Designing an antibody against a Halobacteriales transcriptional regulator

The target is a transcriptional regulator from Halobacteriales, possibly a single domain of it: MIDGVEEEVDMLDRHLEVLQMVVNNEPIGIVKMSNELGYDHHEIRYSLRILEEENLIEPTQQGAITTDETEAFIENWDEQIDDVRTRLTAMKIGE

The starting antibody Fv, with its heavy (H:) and light (L:) chains each numbered sequentially, is: VH: EVQLQQSGAELVRAGSSVKMSCKASGYTFTKLSMNWVKQRPGQGLEWIGYIFPSNDKIKYNEKFKGKTTLTVDKSSSTAYMQLRSLTSEDSAVYFCARTPDSDGSSALAYWGQGTTLTVSS VL: DISMTQGTSSLSARLGDRVTISCRASQDIFKYLNWYQQKPDGTVSLLIYYANKLQSGVPSRFSGSGSGTDYSLTISTLEQEDIATYFCQQNDDSPYTFGGGTKLEIK

The two are predicted to dock like this:
């Protein structure tokens, strides 16, 4: 039960690491991200597909680049994560 | 020139542990993963795992996760692999290998000479 | 785990022959396929990475091809020093599995 949630958190963390790499280094390719972050090519490719589906990056011949929506997402991220943290805190049952 | 120098052959008893080394030179040790590969006599190559020295990120082949421990000593540019609870199945040549310092490849471009481990009963 | 299958475990050919060694992955590996040579003395070296890219210092008689699940290594003109065992390996998704190897001998 909790192990599945932890796996999703790990995957989210990877997606954010990949997004930050694109923001800081665009255009950037899978091999460079894999070598610098220490994730498999498959893992980077999956994260890029999720980020593309969220319209936060797009592919080009030279690698991944950000979109017009990326800056707004980053600006709002802390609030979104704070909301999730509050919901998780409310789930404690040992009190 | 990139060099990976592995420690010498080992003859050890079943049930014990062994720690072998791979000393790196000719590149920035902390930037690139160090991989380990097993080869039993007359058999193929089997990837054990890697360690990424800059942040100590480790990936293990699940077959080896309880058997092996990968570590690094950044000050001496040396990677280590410890094998525990040795059995005859652990008798093999063990290679260290690393990726190149480039954006173009994640392949194992540089290999050590191998360390032969013989486990006696 | 992604399994890697080499079509033959051993192969005999004459000096000067064109030799092709096959390798198949159990799923698409997106050209993250490497070829290694192991000499009889046990030394291992990289020949080809990313399916078709020649590693620095490797003779141009070696070439690689393929995509998806099917890959091959070709030696255009076999030389005596090419007596070795050849392994494919995928590095798309860990564990980074190797093929079983193809031992190349001179007739």
């Amino acid at each position: 039960m909790i192990d599945g949630v932890e796996e999703e958190v790990d995957m989210l963390d990877r997606h954010l690491e990949v997004l930050q790499m694109v923001v800081n280094n665009e255009p950037i390719g899978i091999v460079k991200m894999s070598n610098e972050l220490g994730y498999d090519h498959h893992e980077i490719r999956y994260s890029l597909r999720i980020l593309e589906e969220e319209n936060l990056i797009e592919p080009t011949q030279q690698g991944a680049i950000t979109t017009d929506e990326t800056e707004a997402f980053i600006e709002n991220w802390d609030e979104q994560i704070d909301d999730v943290r509050t919901r998780l805190t409310a789930m404690k049952i040992g009190e | 020139e990139v060099q990976l120098q592995q420690s010498g052959a080992e003859l050890v008893r079943a049930g014990s542990s062994v720690k072998m080394s791979c000393k790196a030179s000719g590149y920035t040790f902390t930037k690139l993963s160090m991989n380990w590969v097993k080869q039993r006599p007359g058999q193929g190559l089997e990837w054990i795992g890697y360690i990424f020295p800059s942040n100590d990120k480790i990936k293990y082949n699940e077959k080896f996760k309880g058997k092996t421990t990968l570590t690094v000593d950044k000050s001496s540019s040396t990677a280590y692999m410890q094998l525990r609870s040795l059995t005859s199945e652990d008798s093999a040549v063990y290679f260290c290998a690393r990726t190149p310092d480039s954006d173009g490849s994640s392949a194992l471009a540089y290999w050590g000479q191998g360390t032969t481990l013989t486990v006696s009963s | 785990d992604i399994s890697m299958t080499q079509g033959t475990s051993s192969l005999s050919a004459r000096l000067g022959d064109r030799v092709t060694i096959s390798c198949r992955a159990s799923q698409d590996i997106f050209k993250y396929l490497n070829w290694y040579q192991q000499k009889p003395d046990g030394t291992v070296s990289l020949l080809i990475y990313y399916a078709n890219k020649l590693q620095s210092g490797v003779p141009s008689r070696f070439s690689g091809s393929g995509s998806g699940t099917d890959y091959s290594l070709t030696i255009s003109t076999l030389e005596q020093e090419d007596i070795a065992t050849y392994f494919c390996q995928q590095n798309d998704d860990s564990p980074y599995t190797f093929g079983g190897g193809t031992k190349l001998e001179i007739k």

All the structures and binding effects described here are predicted by computation, and none has been measured.

How does L:N91D rate as a change to the starting antibody? Very harmful, most likely. The backbone of L:N91 hydrogen-bonds to H41 of the target (target residues carry no prefix), and the mutant cannot be placed on the target with confidence. Aspartate could in principle make the same backbone bond, so that contact does not explain the loss. The starting design stays.

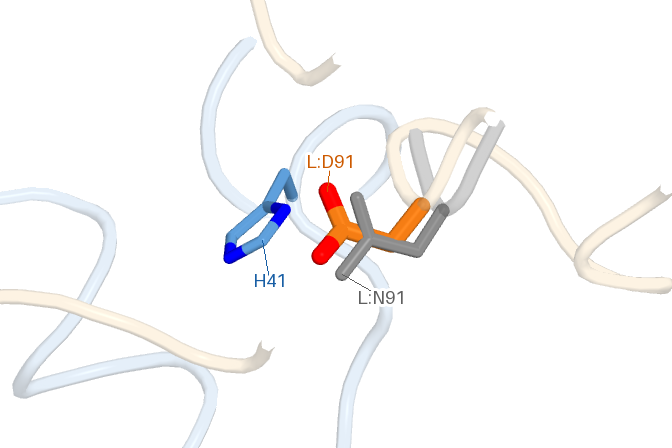
L:N91D beside target H41, with the old side chain in gray, the new one in orange and the target in blue. The close-ups each come from a single predicted structure, whose polar contacts are dashed; only those that persist from model to model count as bonds in the text.

Does H:Y50W help or hurt the starting design? It is predicted to hurt. H:Y50, in CDR-H2, hydrogen-bonds to the backbone of G38 in a target loop, whereas the mutant has no reliable binding position. Tryptophan is bulkier and lacks the hydroxyl, so it probably cannot reproduce that bond. Tyrosine stays.

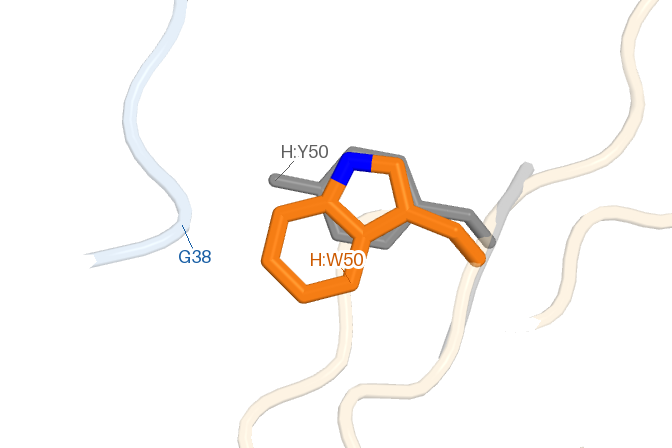
H:Y50W beside target G38.

Does a mutant with H:K57M and H:S105I hold the target more tightly? Seemingly not; its predicted grip loosens sharply. H:K57 hydrogen-bonds to the backbone of L37 and rests against G38, while the backbone of H:S105 bonds to N35. With both replaced, the docking becomes uncertain. Methionine lacks lysine's hydrogen-bonding amine, and branched isoleucine may crowd CDR-H3, but either could be responsible. Neither is kept.

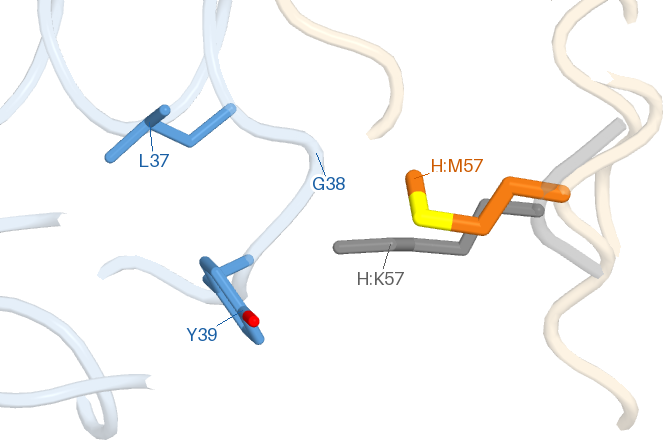
H:K57M near target L37, G38 and Y39, with the mutant laid onto the earlier design's pose.

How does the pair H:N55I and L:D93Y rate? Beneficial, most likely. H:N55 has no lasting contact with the target, but isoleucine there meets L37, one hydrophobic side chain against another. L:D93 lies against H42 with its negative charge close to that of D40. Tyrosine keeps the H42 contact and removes the like charge. H:K57 also gains a hydrogen bond to the backbone of G38. Both substitutions make chemical sense, though their shares of the gain are unknown. This mutant becomes the best design so far.

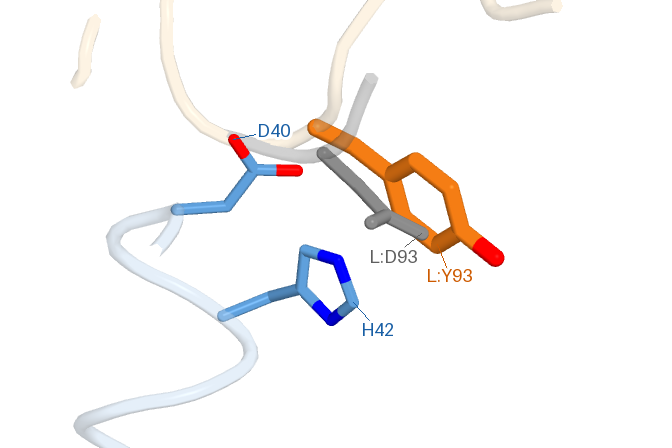
L:D93Y beside target D40 and H42.

Does adding H:G104K help or hurt? It helps, according to the prediction. Glycine at this CDR-H3 position only grazes V31, and lysine does the same, so the contacts do not explain the gain. A less flexible loop, or added positive charge facing a largely acidic target, might contribute. H:K104 is carried forward.

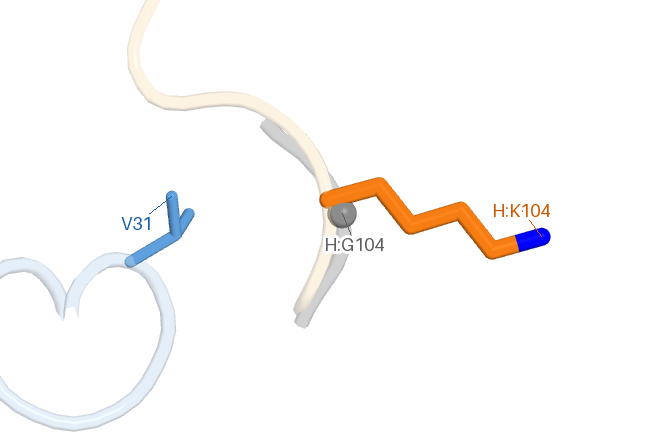
H:G104K beside target V31.

Is the hold tighter with H:F52T, H:K57M and H:D103Y together? Seemingly not; it is predicted to be much looser. H:F52 lies across N35, E36 and G38, where the smaller threonine makes no stable contact. Methionine gives up the hydrogen bonds from H:K57 to the L37 and G38 backbone and only brushes L37. H:Y103 sits against N35 instead of K32. The antibody shifts, losing the H:I55 contact with L37, the H:K59 salt bridge to E43 and the H:S102 bond to N35. With so much disturbed, no single substitution can be blamed, and all are dropped.

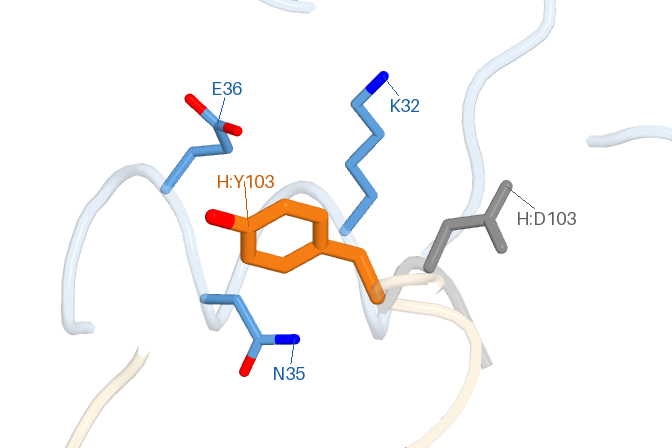
H:D103Y near target K32, N35 and E36.

How does the combination of H:F52L, L:Y32F and L:N91D rate? Beneficial, most likely. Leucine makes only light contact along N35 to G38, less than phenylalanine makes. L:F32, in CDR-L1, keeps tyrosine's contact with H41 and adds V31, a nonpolar neighbor that may suit a ring without a hydroxyl. L:D91 retains the backbone bond to H41.

Elsewhere, H:D103 forms a salt bridge with K32, H:K59 bonds to the G38 backbone, and L:D92 gains a backbone-to-backbone bond with H41, which suggests a better overall seating. L:N91D is very harmful alone in the starting design, so its effect apparently depends on the surrounding sequence. All three substitutions enter the best design so far.

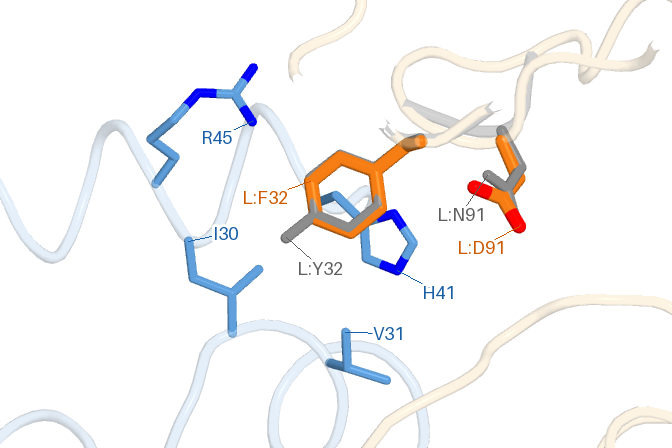
L:Y32F and L:N91D near target I30, V31, H41 and R45.

Do L:F32S, L:D91V and L:Y93R help or hurt? Together they are predicted to hurt. Serine trades the ring's contact with V31 and H41 for a hydrogen bond to H41. Valine loses the backbone bond to H41, and arginine stays against H42 while adding a hydrogen bond to it. Neighboring L:D92 loses its close fit against H42 and a bond to that residue's backbone. The new polar contacts apparently do not repay these losses, and the mutant is set aside.

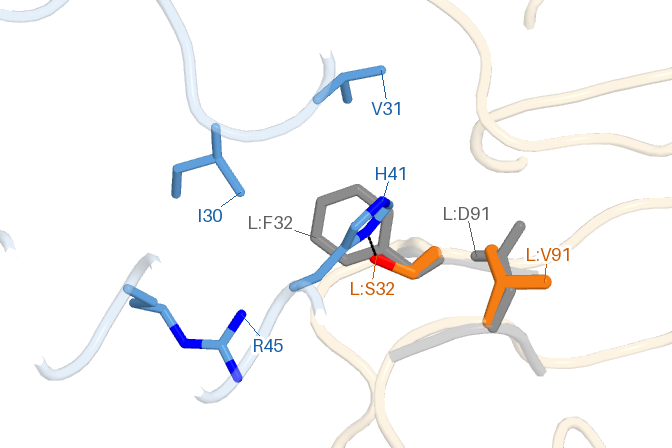
L:F32S and L:D91V near target I30, V31, H41 and R45.

Does the mutant with L:D91L and L:S94T hold on more tightly? Seemingly not; its modelled grip loosens. Leucine keeps the backbone bond to H41, and threonine keeps serine's hydrogen bonds to D40 while making more surface contact with it. The losses lie elsewhere: H:K59 lets go of the G38 backbone, and L:D92 loses its backbone bond to H41. Extra bulk in CDR-L3 may nudge the neighbors out of place. Neither substitution is kept.

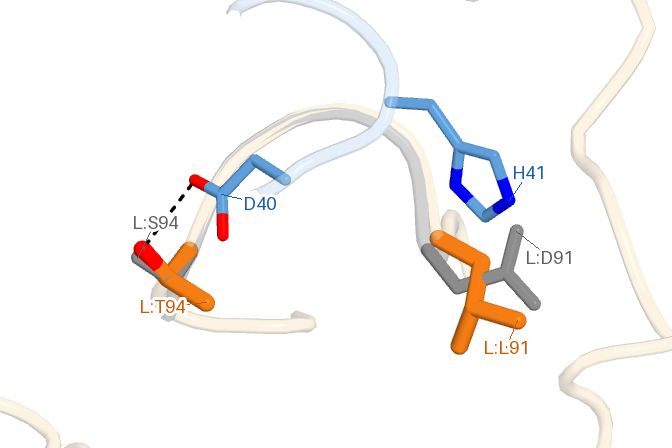
L:S94T and L:D91L beside target D40 and H41.

How do H:S102K, L:F32S and L:D92F rate together? Very harmful, most likely. The backbone of H:S102 bonds to N35, and L:F32 covers V31 and H41. L:D92 bonds to the backbone of H41 and H42, rests against H42 and forms a salt bridge with R45. The mutant yields no trustworthy complex. Losing the charge that pairs with R45 is a plausible cause, though the other substitutions may share the blame. The best design so far is unchanged.

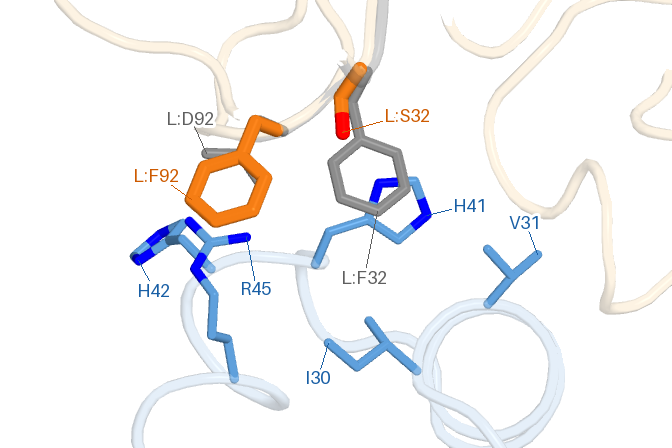
L:D92F and L:F32S near target I30, V31, H41, H42 and R45, with the mutant laid onto the earlier design's pose.

Does pairing L:F32H with L:S94Y help or hurt? It is expected to hurt badly. Histidine lies against H41 and hydrogen-bonds to it but leaves V31. Tyrosine gives up serine's side-chain bond to D40, keeps the backbone one, and spreads over Y39 and D40 to bond with the G38 backbone. H:K59 loses its hold on both G38 and D40, and H:D103 loses its salt bridge to K32. The large ring may be taking room that H:K59 needs. The pair is dropped.

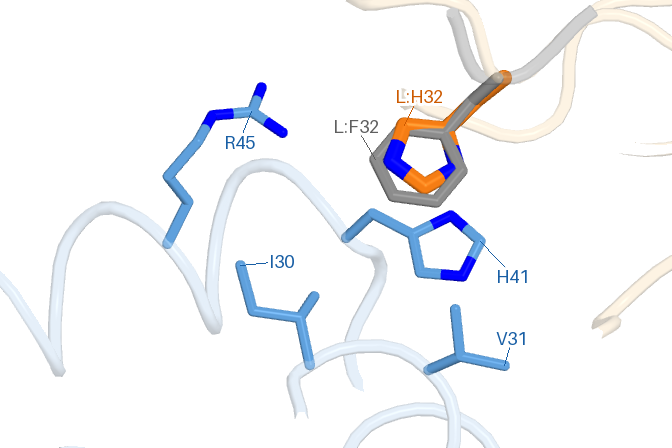
L:F32H near target I30, V31, H41 and R45.

Do L:F32E, L:D92G and L:Y96L give a firmer hold? Seemingly not; the predicted hold is far weaker. Glutamate leaves V31, bonds to H41 and takes over the salt bridge to R45, while glycine keeps only the backbone-to-backbone bonds of L:D92. Leucine loses the hydrogen bond and close contact that L:Y96 makes with D40. H:Y50 settles against G38 and L:S94 against D40, but H:K59 releases G38 and D40, and H:D103 releases K32. Supplying R45 with a different acid does not rescue this combination, and none of it is kept.

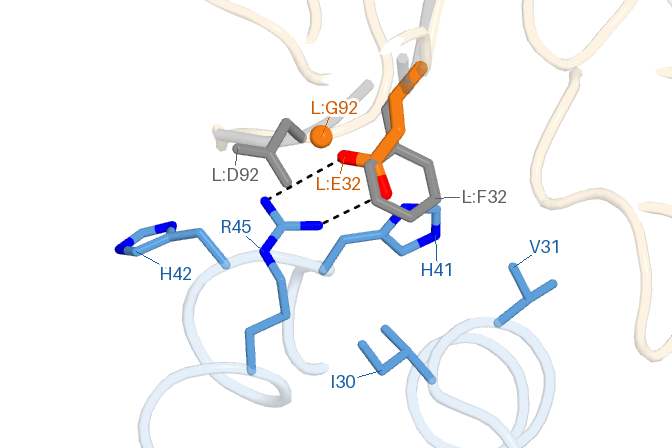
L:D92G and L:F32E near target I30, V31, H41, H42 and R45.

How do H:L52Y and H:K59R rate as a pair? Harmful, most likely. Tyrosine replaces leucine's glancing contacts with a closer fit against N35 and a hydrogen bond to its backbone. Arginine preserves the salt bridges to D40 and E43 but not the bond to G38, and the bridge from H:D103 to K32 disappears. The larger side chains may improve one spot at the expense of the overall fit. Leucine and lysine stay.

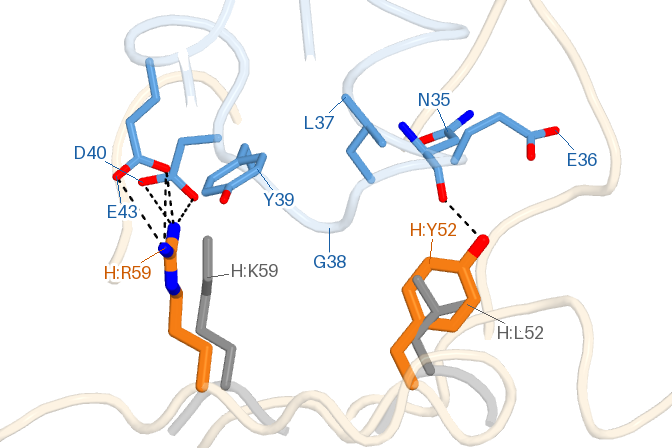
H:K59R and H:L52Y near target N35 through D40 and E43.

Does L:D91N, which restores the starting residue, help or hurt? Neither, by prediction. Both residues bond to H41 through their backbone. H:K59 loses its bond to G38 at no evident cost, so that bond seems dispensable. The result also suggests that the earlier three-substitution gain comes from H:F52L, L:Y32F or both, with L:D91 merely tolerated. The best design so far keeps aspartate.

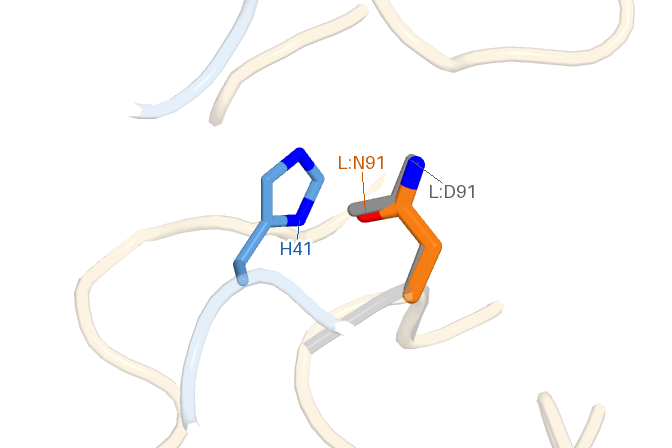
L:D91N beside target H41.

Does the H:D103W mutant hold the target more tightly? Seemingly not; its predicted grip loosens greatly. H:D103 forms a salt bridge with K32 on a target helix, and with tryptophan no dependable binding arrangement emerges. A large neutral ring cannot pair with the lysine's charge and may not fit, a reading consistent with the poor showing of the mutant containing H:D103Y. Aspartate stays.

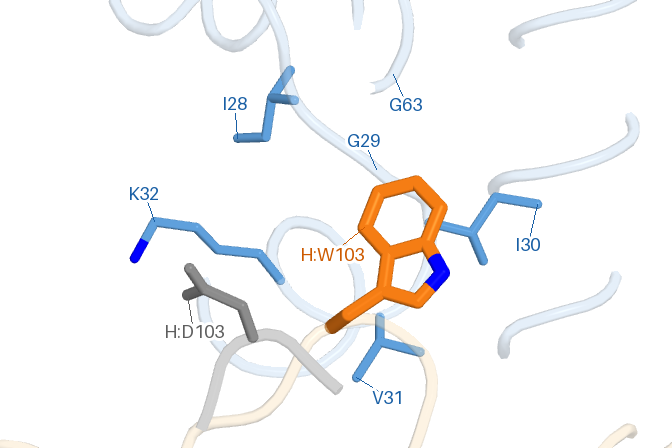
H:D103W near target I28 through K32 and G63, with the mutant laid onto the earlier design's pose.

How does H:D103E rate? Neutral, most likely. Glutamate keeps the salt bridge, and its longer side chain also lies against K32. This position appears to welcome an acid of either length. With no gain, aspartate is retained.

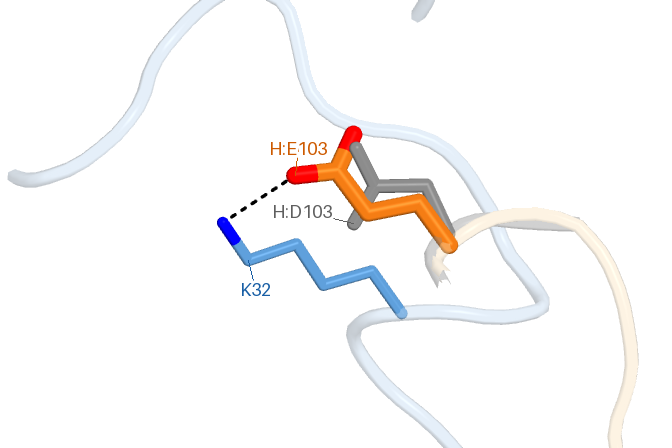
H:D103E beside target K32.

Do H:S105T and H:S106F help or hurt? They are predicted to hurt considerably. Threonine loses the backbone bond to N35 and only skims V31 and N35. Phenylalanine touches N35 and H41 but cannot make serine's hydrogen bonds to them, and H:K59 again loses its bond to G38. This polar patch probably suits small hydrogen-bonding residues better than added bulk. Both serines stay.

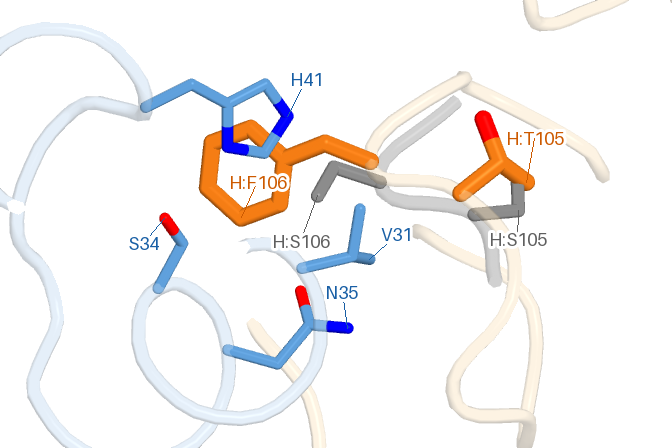
H:S106F and H:S105T near target V31, S34, N35 and H41.

Is the hold tighter with H:I55P, L:F32L and L:Y93F? Seemingly not; it is computed to be much looser. Proline only grazes E36 and L37, where isoleucine sits firmly against L37, and it may also distort CDR-H2. Leucine keeps H41 but loses V31, while L:F93 meets H42 as tyrosine does. H:Y50 gains contact with G38 and H:K57 with Y39, but the H:K59 bond to G38 and the H:D103 bridge to K32 are lost. Poorer hydrophobic contact is a plausible cause, and the mutant is set aside.

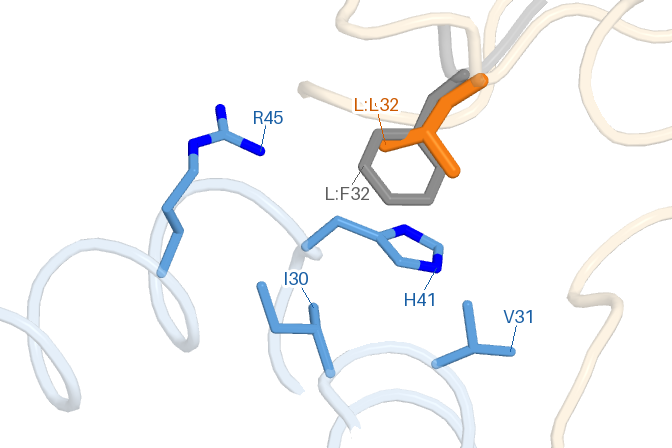
L:F32L near target I30, V31, H41 and R45.

The best design overall carries H:F52L, H:N55I, H:G104K, L:Y32F, L:N91D and L:D93Y. It is predicted to bind far better than the starting antibody, with a confidently modelled interface.

Its sequence is: VH: EVQLQQSGAELVRAGSSVKMSCKASGYTFTKLSMNWVKQRPGQGLEWIGYILPSIDKIKYNEKFKGKTTLTVDKSSSTAYMQLRSLTSEDSAVYFCARTPDSDKSSALAYWGQGTTLTVSS VL: DISMTQGTSSLSARLGDRVTISCRASQDIFKFLNWYQQKPDGTVSLLIYYANKLQSGVPSRFSGSGSGTDYSLTISTLEQEDIATYFCQQDDYSPYTFGGGTKLEIK

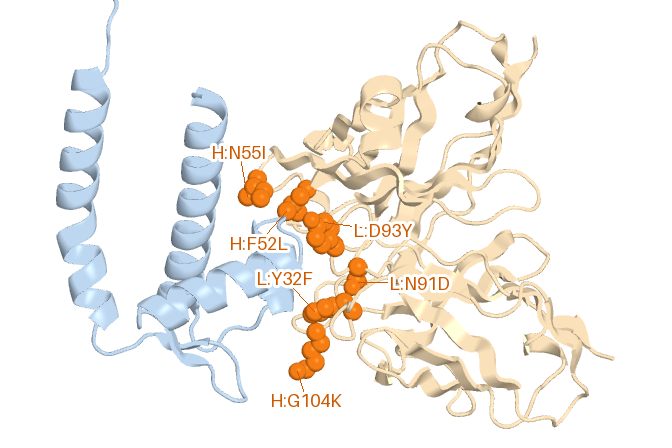
The whole final complex, with the target in pale blue, the antibody in pale orange and the side chains that differ from the start as orange spheres.

The predictions favor a binder that matches this target's charges: an acid at H:103 for K32, aspartate at L:92 for R45, and lysine at H:59 for D40 and E43. They also favor hydrogen bonds from H:Y50 and H:K57 to the backbone around L37 and G38, from L:S94 and L:Y96 to D40, and from the small serines at H:102, H:105 and H:106 to N35. H41 takes bonds from H:S106 and from the backbone of L:91 and L:92, with either aspartate or asparagine serving at L:91 in the final design.

Around this polar core, the favored designs place isoleucine at H:55 against L37, phenylalanine at L:32 against V31 and H41, and tyrosine at L:93 against H42, while L:F30 rests against R45. Leucine at H:52 and lysine at H:104 belong to the best design despite touching the target only lightly.

The clearest things to avoid, each predicted to be harmful alone, are tryptophan at H:50 or H:103 and aspartate at L:91 in the otherwise unchanged starting sequence. Evidence from combined substitutions is less certain, but it argues against an acid at L:93 near D40, against replacing H:K57, L:F32 or L:D92, and against bulkier residues in place of the interface serines. Above all, the predictions favor keeping the existing network intact, since mutants that add a local contact while disturbing others repeatedly fare worse.